# A nanobody against the Lj965 prophage protein

The target, Lj965 prophage protein from Leuconostoc: MSNQQLFTQLKQLAKLVEGNSVTVPAFSKESRTLLKDKATRNSKFDLIINKKGHRNKDIFSLVIMSSNYPDKIMMRLDYSGSSHKGVETPHVHIFDEQHDFGSKAISLQNLSSIMINQYMDALTWFLKENSVDMSGVQIQETIV

The starting nanobody: EVQLVESGGGLVQAGGSLRLSCVASGIIVEDNIMAWYRQPPGNERDWVATIFGLSTFYADSVKGRFTVSRDNAKNTLYLQMNSLEPEDTATYYCWDALNNIWGQGTLVTVSS

Predicted complex (target, then binder):
């Protein structure tokens, strides 16, 4: 199986949220949520939400990682922060072969069929794009 | 221009420790997804550890023995390797995932 075929299969696997909750962390913090393959429970994924600031700016970043993918990282979304090679945030890095294993950024609005006006829109897009089953799942924002 | 320069490799006896460094220029290590890989002699490059934000991830073969970290003021990635085994003998590379850039590597030899 090619690396590209494996990436596509892992991205399309329906994933369940362990604990039925996704926590958006407090300012300057990070959260890690475990996801599992809905059908077999054999594949594990980590969803990481990071709000660590850089150069007087808050950064909101999302990463999904897979224990079954050789490079581990599948996708990163930067909602805010610096442009990457001329592509302004919000933008996405896709770590498959077609996107040179994450070195190319793509504007999020070019990928999303809905308008992205706030970070929660980007989070919702990211979860859906990676086949996360949100039935019965609460998104909890940490205040203070 | 992005450059990654590994150092700290050498010869060490089994059970010993080494700390590898990867000094970066042209990127900010703190903002990137950074990783260590190793290539044993005559074999393919294997993943060792990844650091992103406050999270660290390790291959099962090194978990509990190796620690990835960074010093943001020095823009430097580290790999602390403890309880080294002959099977850890390899050339170790740092990797900047967002730019797909590799360092030139540093050789670690663990003698029995």

Numbering is sequential along each chain, not by an antibody scheme. Nothing here has been made or tested; structures and binding effects alike are computed.

The site spans target strands carrying hydrophobic I48, V63 and M65 and charged E30, R32, D46 and R76, plus loops carrying K52, D71, I73, H84 and D100. Replacements are always in the binder, and each variant is compared with the parent sequence, the best design up to that point.

## The target's strands and D71 loop

The first variant combines D31R and F52R. Binder D31 makes a backbone hydrogen bond to target R76, and F52 rests against target I48, N50, V63 and R76. Predicted binding is far weaker than the parent's. The variant cannot be placed reliably, so its contacts are unknown, but two new positive charges near R76, one on a hydrophobic patch, are a plausible cause.

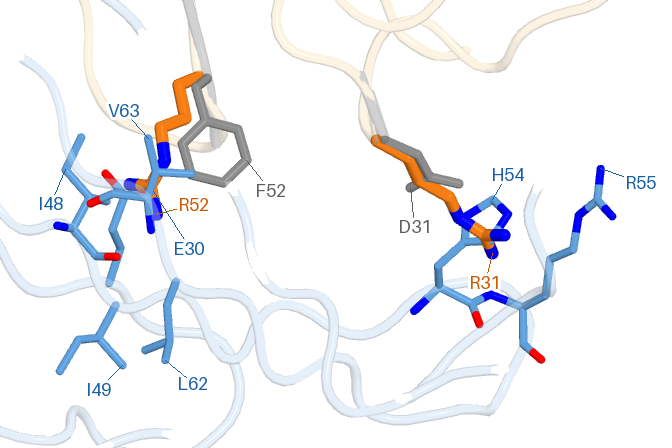
D31R and F52R, laid onto the parent's pose near target I48, R55 and V63, with old side chains gray, new ones orange and target residues blue. Here and below, any dashes link polar atoms that lie close in one sampled model; a bond that most other predictions lack is treated as absent in the text.

W95R and N99D alter CDR3, where W95 lies against target D71 and N99 grazes target H84, K85 and S103. For predicted binding, the pair is beneficial, and it enters the parent sequence. Binder R95 forms a salt bridge with D71, while D99 stays peripheral. A positive partner probably suits the carboxylate better than an aromatic ring, although neither replacement is tried alone.

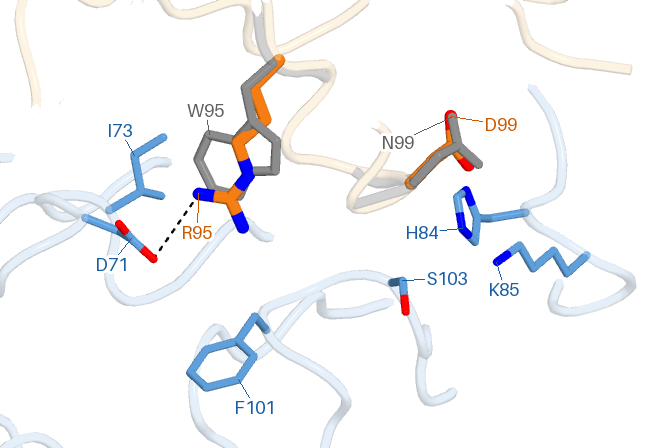
W95R and N99D with target D71, H84 and K85.

T50M and F52I follow in CDR2. T50 only brushes target I73, and F52 now contacts target I48, V63 and M65. When both are introduced, the modelled complex is much tighter, and both are kept. Binder M50 reaches I73, while I52 retains V63 and M65 but gives up I48. The longer methionine may supply hydrophobic contact that threonine cannot.

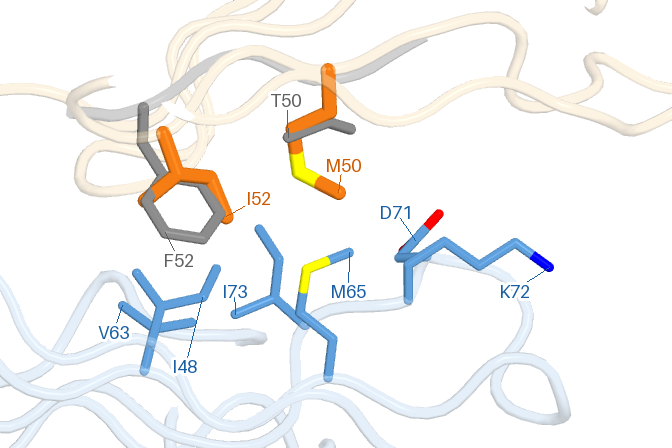
T50M and F52I with target I48, V63, M65 and I73.

Next come F57L and A97V. F57 covers target R32, I48 and M65, and A97 skims target I73, F95 and F101. This variant's computed binding is far weaker than the parent's. Binder V97 gains target F95, but L57 keeps only M65, and binder Y37 stops packing against target D71. Leucine may be too small to replace the ring.

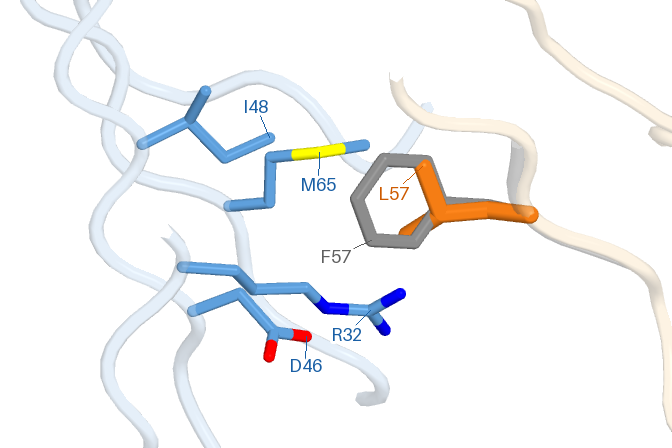
F57L with target R32, D46, I48 and M65.

## The edges at target E30, K52 and D100

S55A and N100R change a serine that hydrogen-bonds to target E30 through both backbone and side chain, and an asparagine loosely touching target D100, F101 and S103. The pair is very harmful to predicted binding. Binder R100 gains a salt bridge to target D100, but A55 keeps only the backbone bond, and binder L98 loses its backbone bond to target H84. The new ion pair apparently cannot offset the losses.

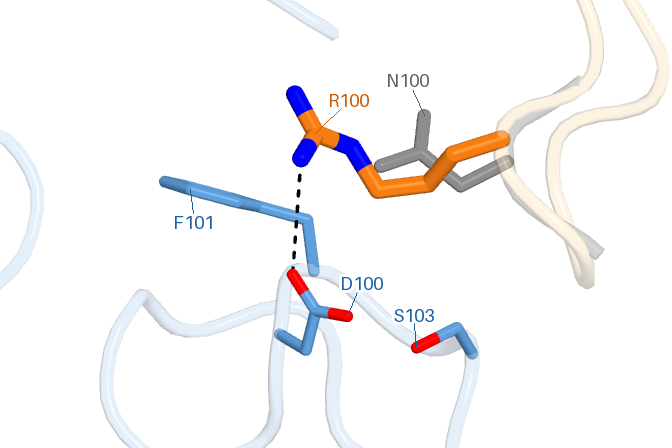
N100R with target D100, F101 and S103.

I52F and L54E act where I52 contacts target V63 and M65, and L54 lies against target K29 and E30, with a backbone bond to the latter. With both introduced, the modelled complex is about as tight as before, and the parent stays. Binder F52 recovers I48. Binder E54 bridges to target K52 but sits near the like charge of target E30, and binder D31 loses its own bridge to K52. The gains and costs seem to cancel.

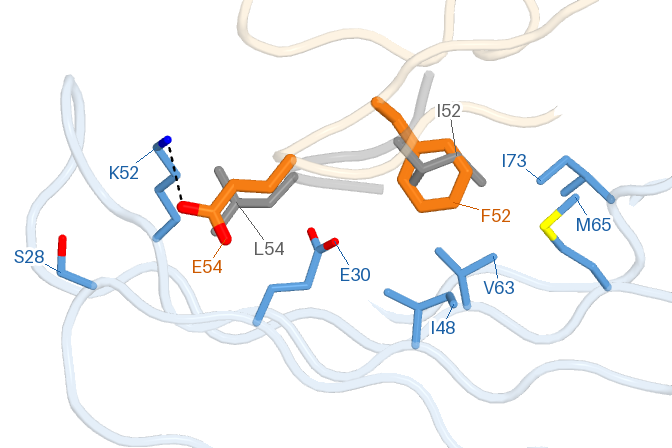
I52F and L54E with target E30, I48, K52 and V63.

D31E, F57L and R95N come together. D31 holds target K52 and R76, F57 covers target R32, I48 and M65, and R95 pairs with target D71. Binding is predicted to be far weaker than the parent's. Binder E31 loses its salt bridge and backbone bond, L57 loses I48, and N95 finds no stable partner. Any of these could contribute.

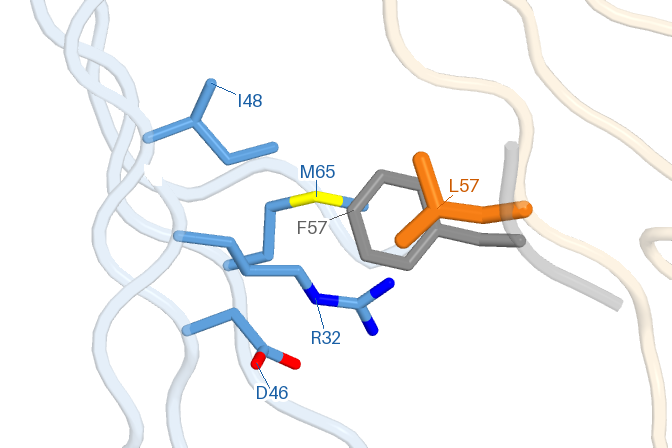
F57L with target R32, I48 and M65.

## Around target R76 and R32

I33F and L98Q replace two aliphatic residues that touch target R76. I33 also meets target I73, while L98 meets target H93 and bonds to target H84 through its backbone. For computed binding, the combination is very damaging. Binder F33 trades I73 for V63, which binder I52 loses, and Q98 makes only glancing contact. The ring may crowd its neighbour, while glutamine seems to replace little of leucine's packing.

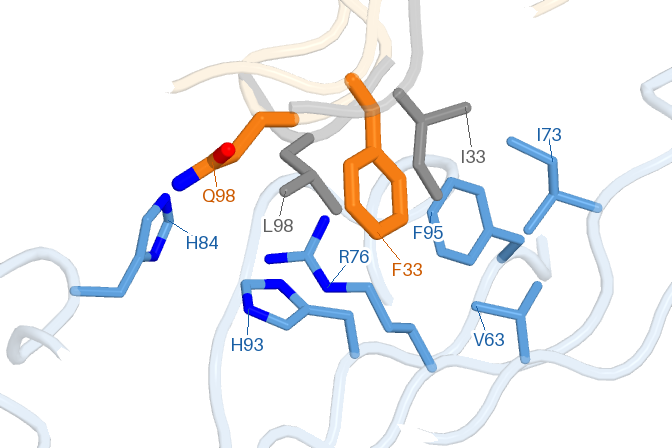
I33F and L98Q with target V63, I73, R76 and H93.

G53K and F57R put positive charges in CDR2, where G53 just grazes target E30 and N50, and F57 spans target R32, I48 and M65. With these replacements, the predicted complex is much weaker. Binder R57 forms a salt bridge with target D46 but loses I48, and K53 comes close to target R76. Repulsion and lost hydrophobic cover probably outweigh the added polar contacts.

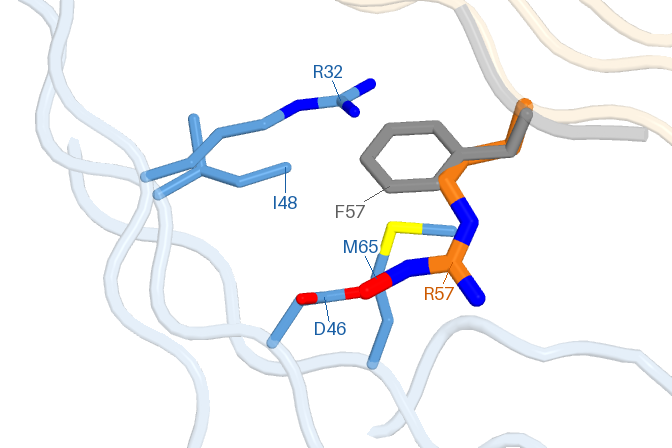
F57R with target R32, D46, I48 and M65.

L54E returns with R95W, replacing the leucine against target K29 and E30 and the arginine paired with target D71. Modelled binding is weaker than the parent's. Binder E54 keeps only its backbone bond, W95 touches D71 without a salt bridge, and binder Y37 loses its hold on D71. This fits a preference for arginine at 95, though E54 also misses target K52 here.

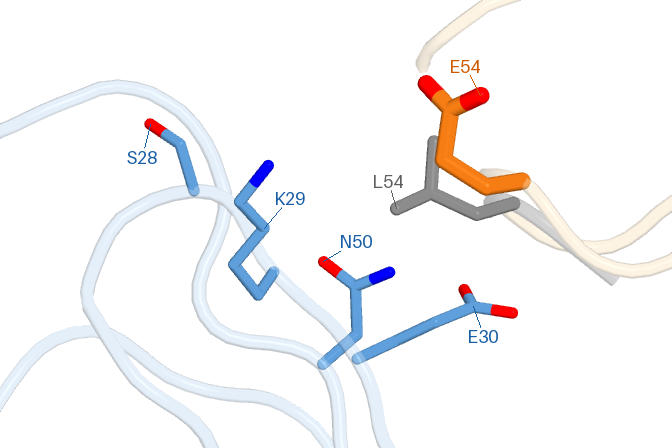
L54E with target K29, E30 and N50.

G53P, F57M and L98I change the glycine near target N50, the ring over target R32, I48 and M65, and the leucine against target R76, H84 and H93. Together they are very harmful to predicted binding. Binder P53 touches target K52, M57 misses I48, and I98 gives up H93 and H84 while bonding to the backbone of target S103. Binder I52 also loses V63 and M65, suggesting that proline distorts CDR2.

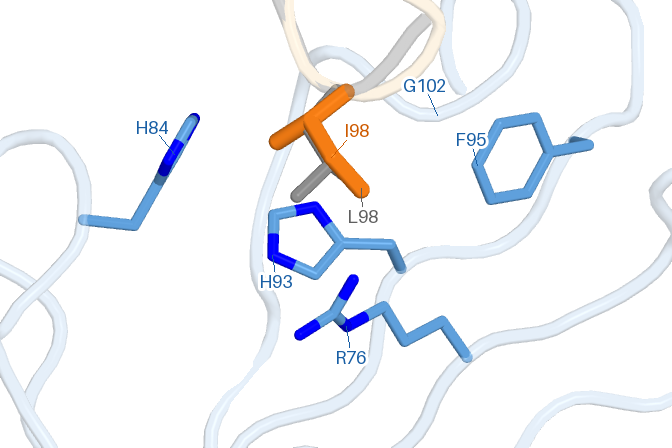
L98I with target R76, H84 and H93.

S55E, F57E and A97V replace the serine bonded to target E30, the ring over target R32, I48 and M65, and the alanine near target F95. Once they are introduced, the computed complex is much weaker. Both glutamates bridge to R32, and binder V97 reaches F95. However, binder E55 exchanges hydrogen bonds to E30 for likely repulsion, and E57 leaves I48. Pairing with R32 seems a poor substitute for the original fit.

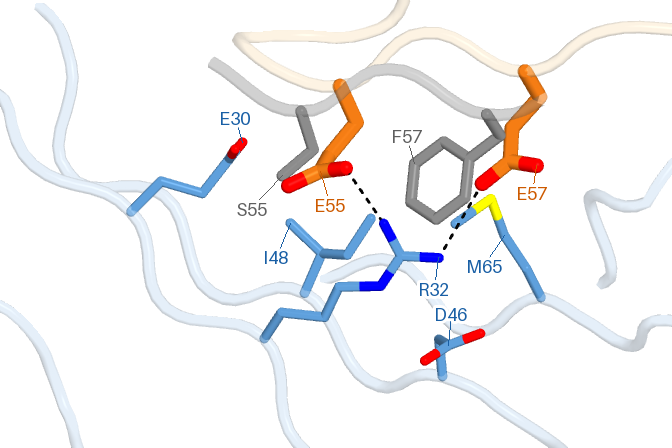
S55E and F57E with target E30, R32, I48 and M65.

## CDR3 and the CDR2 turn

G53A, D99E and N100D affect lightly engaged residues: G53 near target E30 and N50, D99 near target H84 and K85, and N100 near target D100. This variant is expected to bind far more weakly than the parent. Binder E99 gains a bridge to K85, while A53 and binder D100 stay marginal. Elsewhere, binder D31 loses its bridge to target K52 and binder L98 its bond to H84. The replaced residues' own contacts do not explain so large a drop.

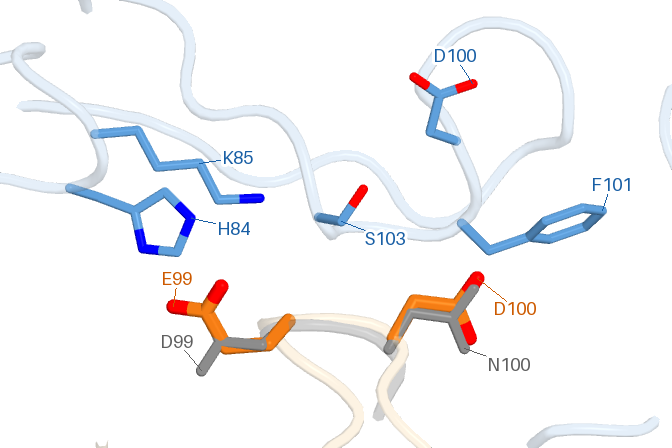
D99E and N100D with target H84, K85 and D100.

I33L, D99R and N100D alter the isoleucine against target I73 and R76 and the two CDR3 residues skimming target K85 and D100. For predicted binding, the set is very harmful. No dependable pose emerges, so the cause is uncertain. Binder R99 could face target K85 and the new aspartate target D100, both like-charge pairings.

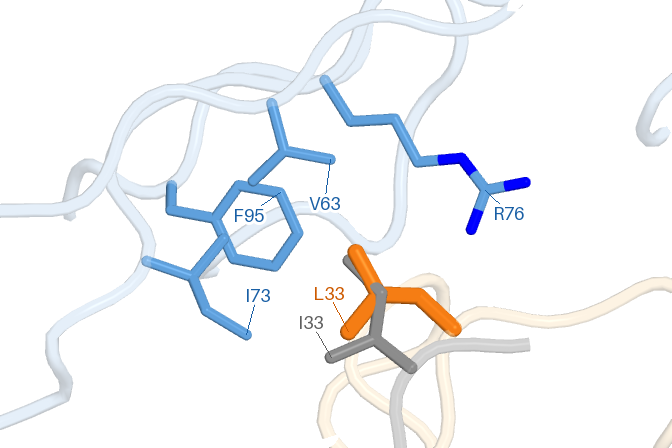
I33L with target V63, I73 and R76.

I52F and L54E reappear with L98D. I52 contacts target V63 and M65, L54 target K29 and E30, and L98 target R76, H84 and H93. With all three introduced, the modelled complex is tighter, and this becomes the parent sequence. Binder F52 spreads over I48, N50, V63 and R76, E54 bridges to target K52, and D98 bridges to R76. Because the first two replacements made no difference as a pair, L98D accounts for the gain in this background, probably by complementing R76's charge.

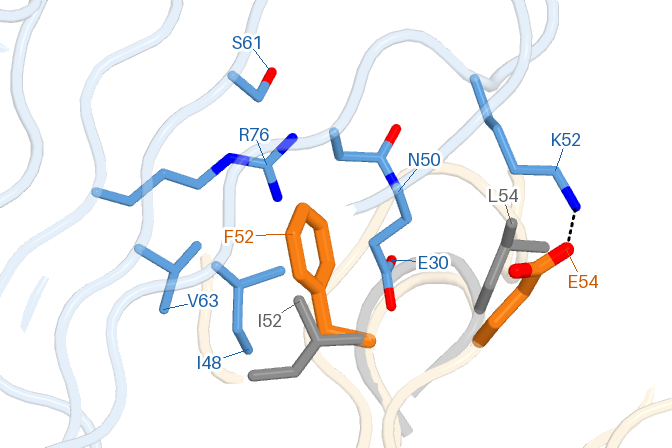
I52F and L54E with target I48, N50, K52, V63 and R76.

G53Y and D98T replace the glycine beside target E30 and N50 and the aspartate paired with target R76. Computed binding is far weaker than the parent's. Binder Y53 leans on target N50 and K52, binder F52 loses N50, and T98 offers R76 a hydrogen bond without the charge. Both the lost salt bridge and added bulk in the turn may matter.

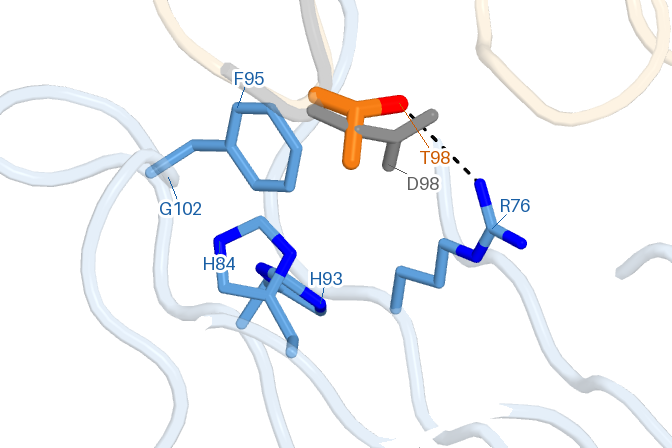
D98T with target R76, H84 and H93.

S55F and N100V substitute hydrophobic side chains for the serine bonded to target E30 and the asparagine near target D100, F101 and S103. The pair is predicted to harm binding greatly. Its pose is too uncertain to read, but phenylalanine cannot make the serine's side-chain hydrogen bond and may not fit.

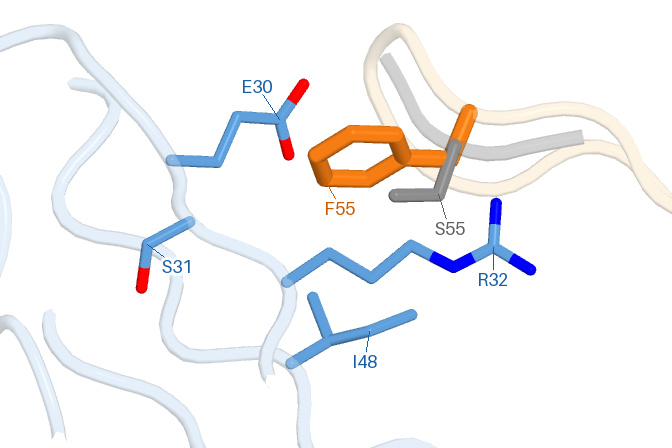
S55F with target E30, R32 and I48.

## What this target wants

The best design carries T50M, L54E, W95R, L98D and N99D, with F52 restored. It is predicted to bind far better than the start, through a confidently modelled interface.

Its sequence: EVQLVESGGGLVQAGGSLRLSCVASGIIVEDNIMAWYRQPPGNERDWVAMIFGESTFYADSVKGRFTVSRDNAKNTLYLQMNSLEPEDTATYYCRDADDNIWGQGTLVTVSS

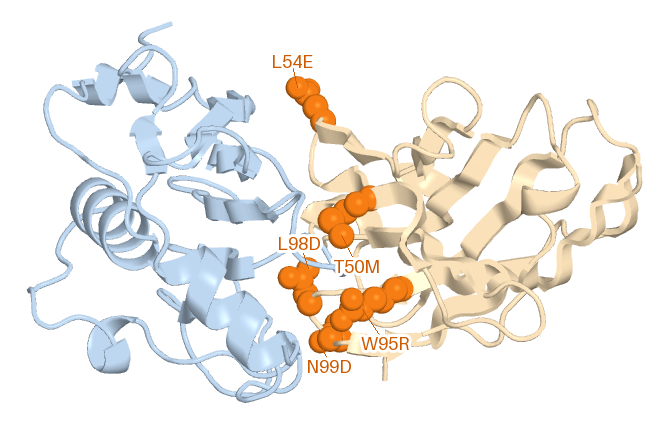
The final complex, with the target pale blue, the binder pale orange and side chains that differ from the start as orange spheres.

The predictions favor a hydrophobic core of binder I33, M50, F52 and F57 over target I48, V63, M65 and I73. Position 52 also accepts isoleucine, whereas every variant lacking F57 fares much worse, though always alongside other replacements.

Around that core, they favor matched charges: binder D98 against target R76, the best isolated gain, and binder R95 against target D71, supported by binder Y37. Binder S55 supplies a small hydrogen-bonding side chain for target E30, and binder D31 contacts target R55 and R76. Binder E54 pairs with target K52 but shows no benefit of its own.

They disfavor positive charge near target R76 and, on evidence from combined replacements only, changes to binder G53, S55 or N100. Extra salt bridges to target R32, D46, K85 or D100 rescue none of the variants that form them, so a new ion pair looks most promising where the hydrophobic core and existing bonds around it stay largely intact.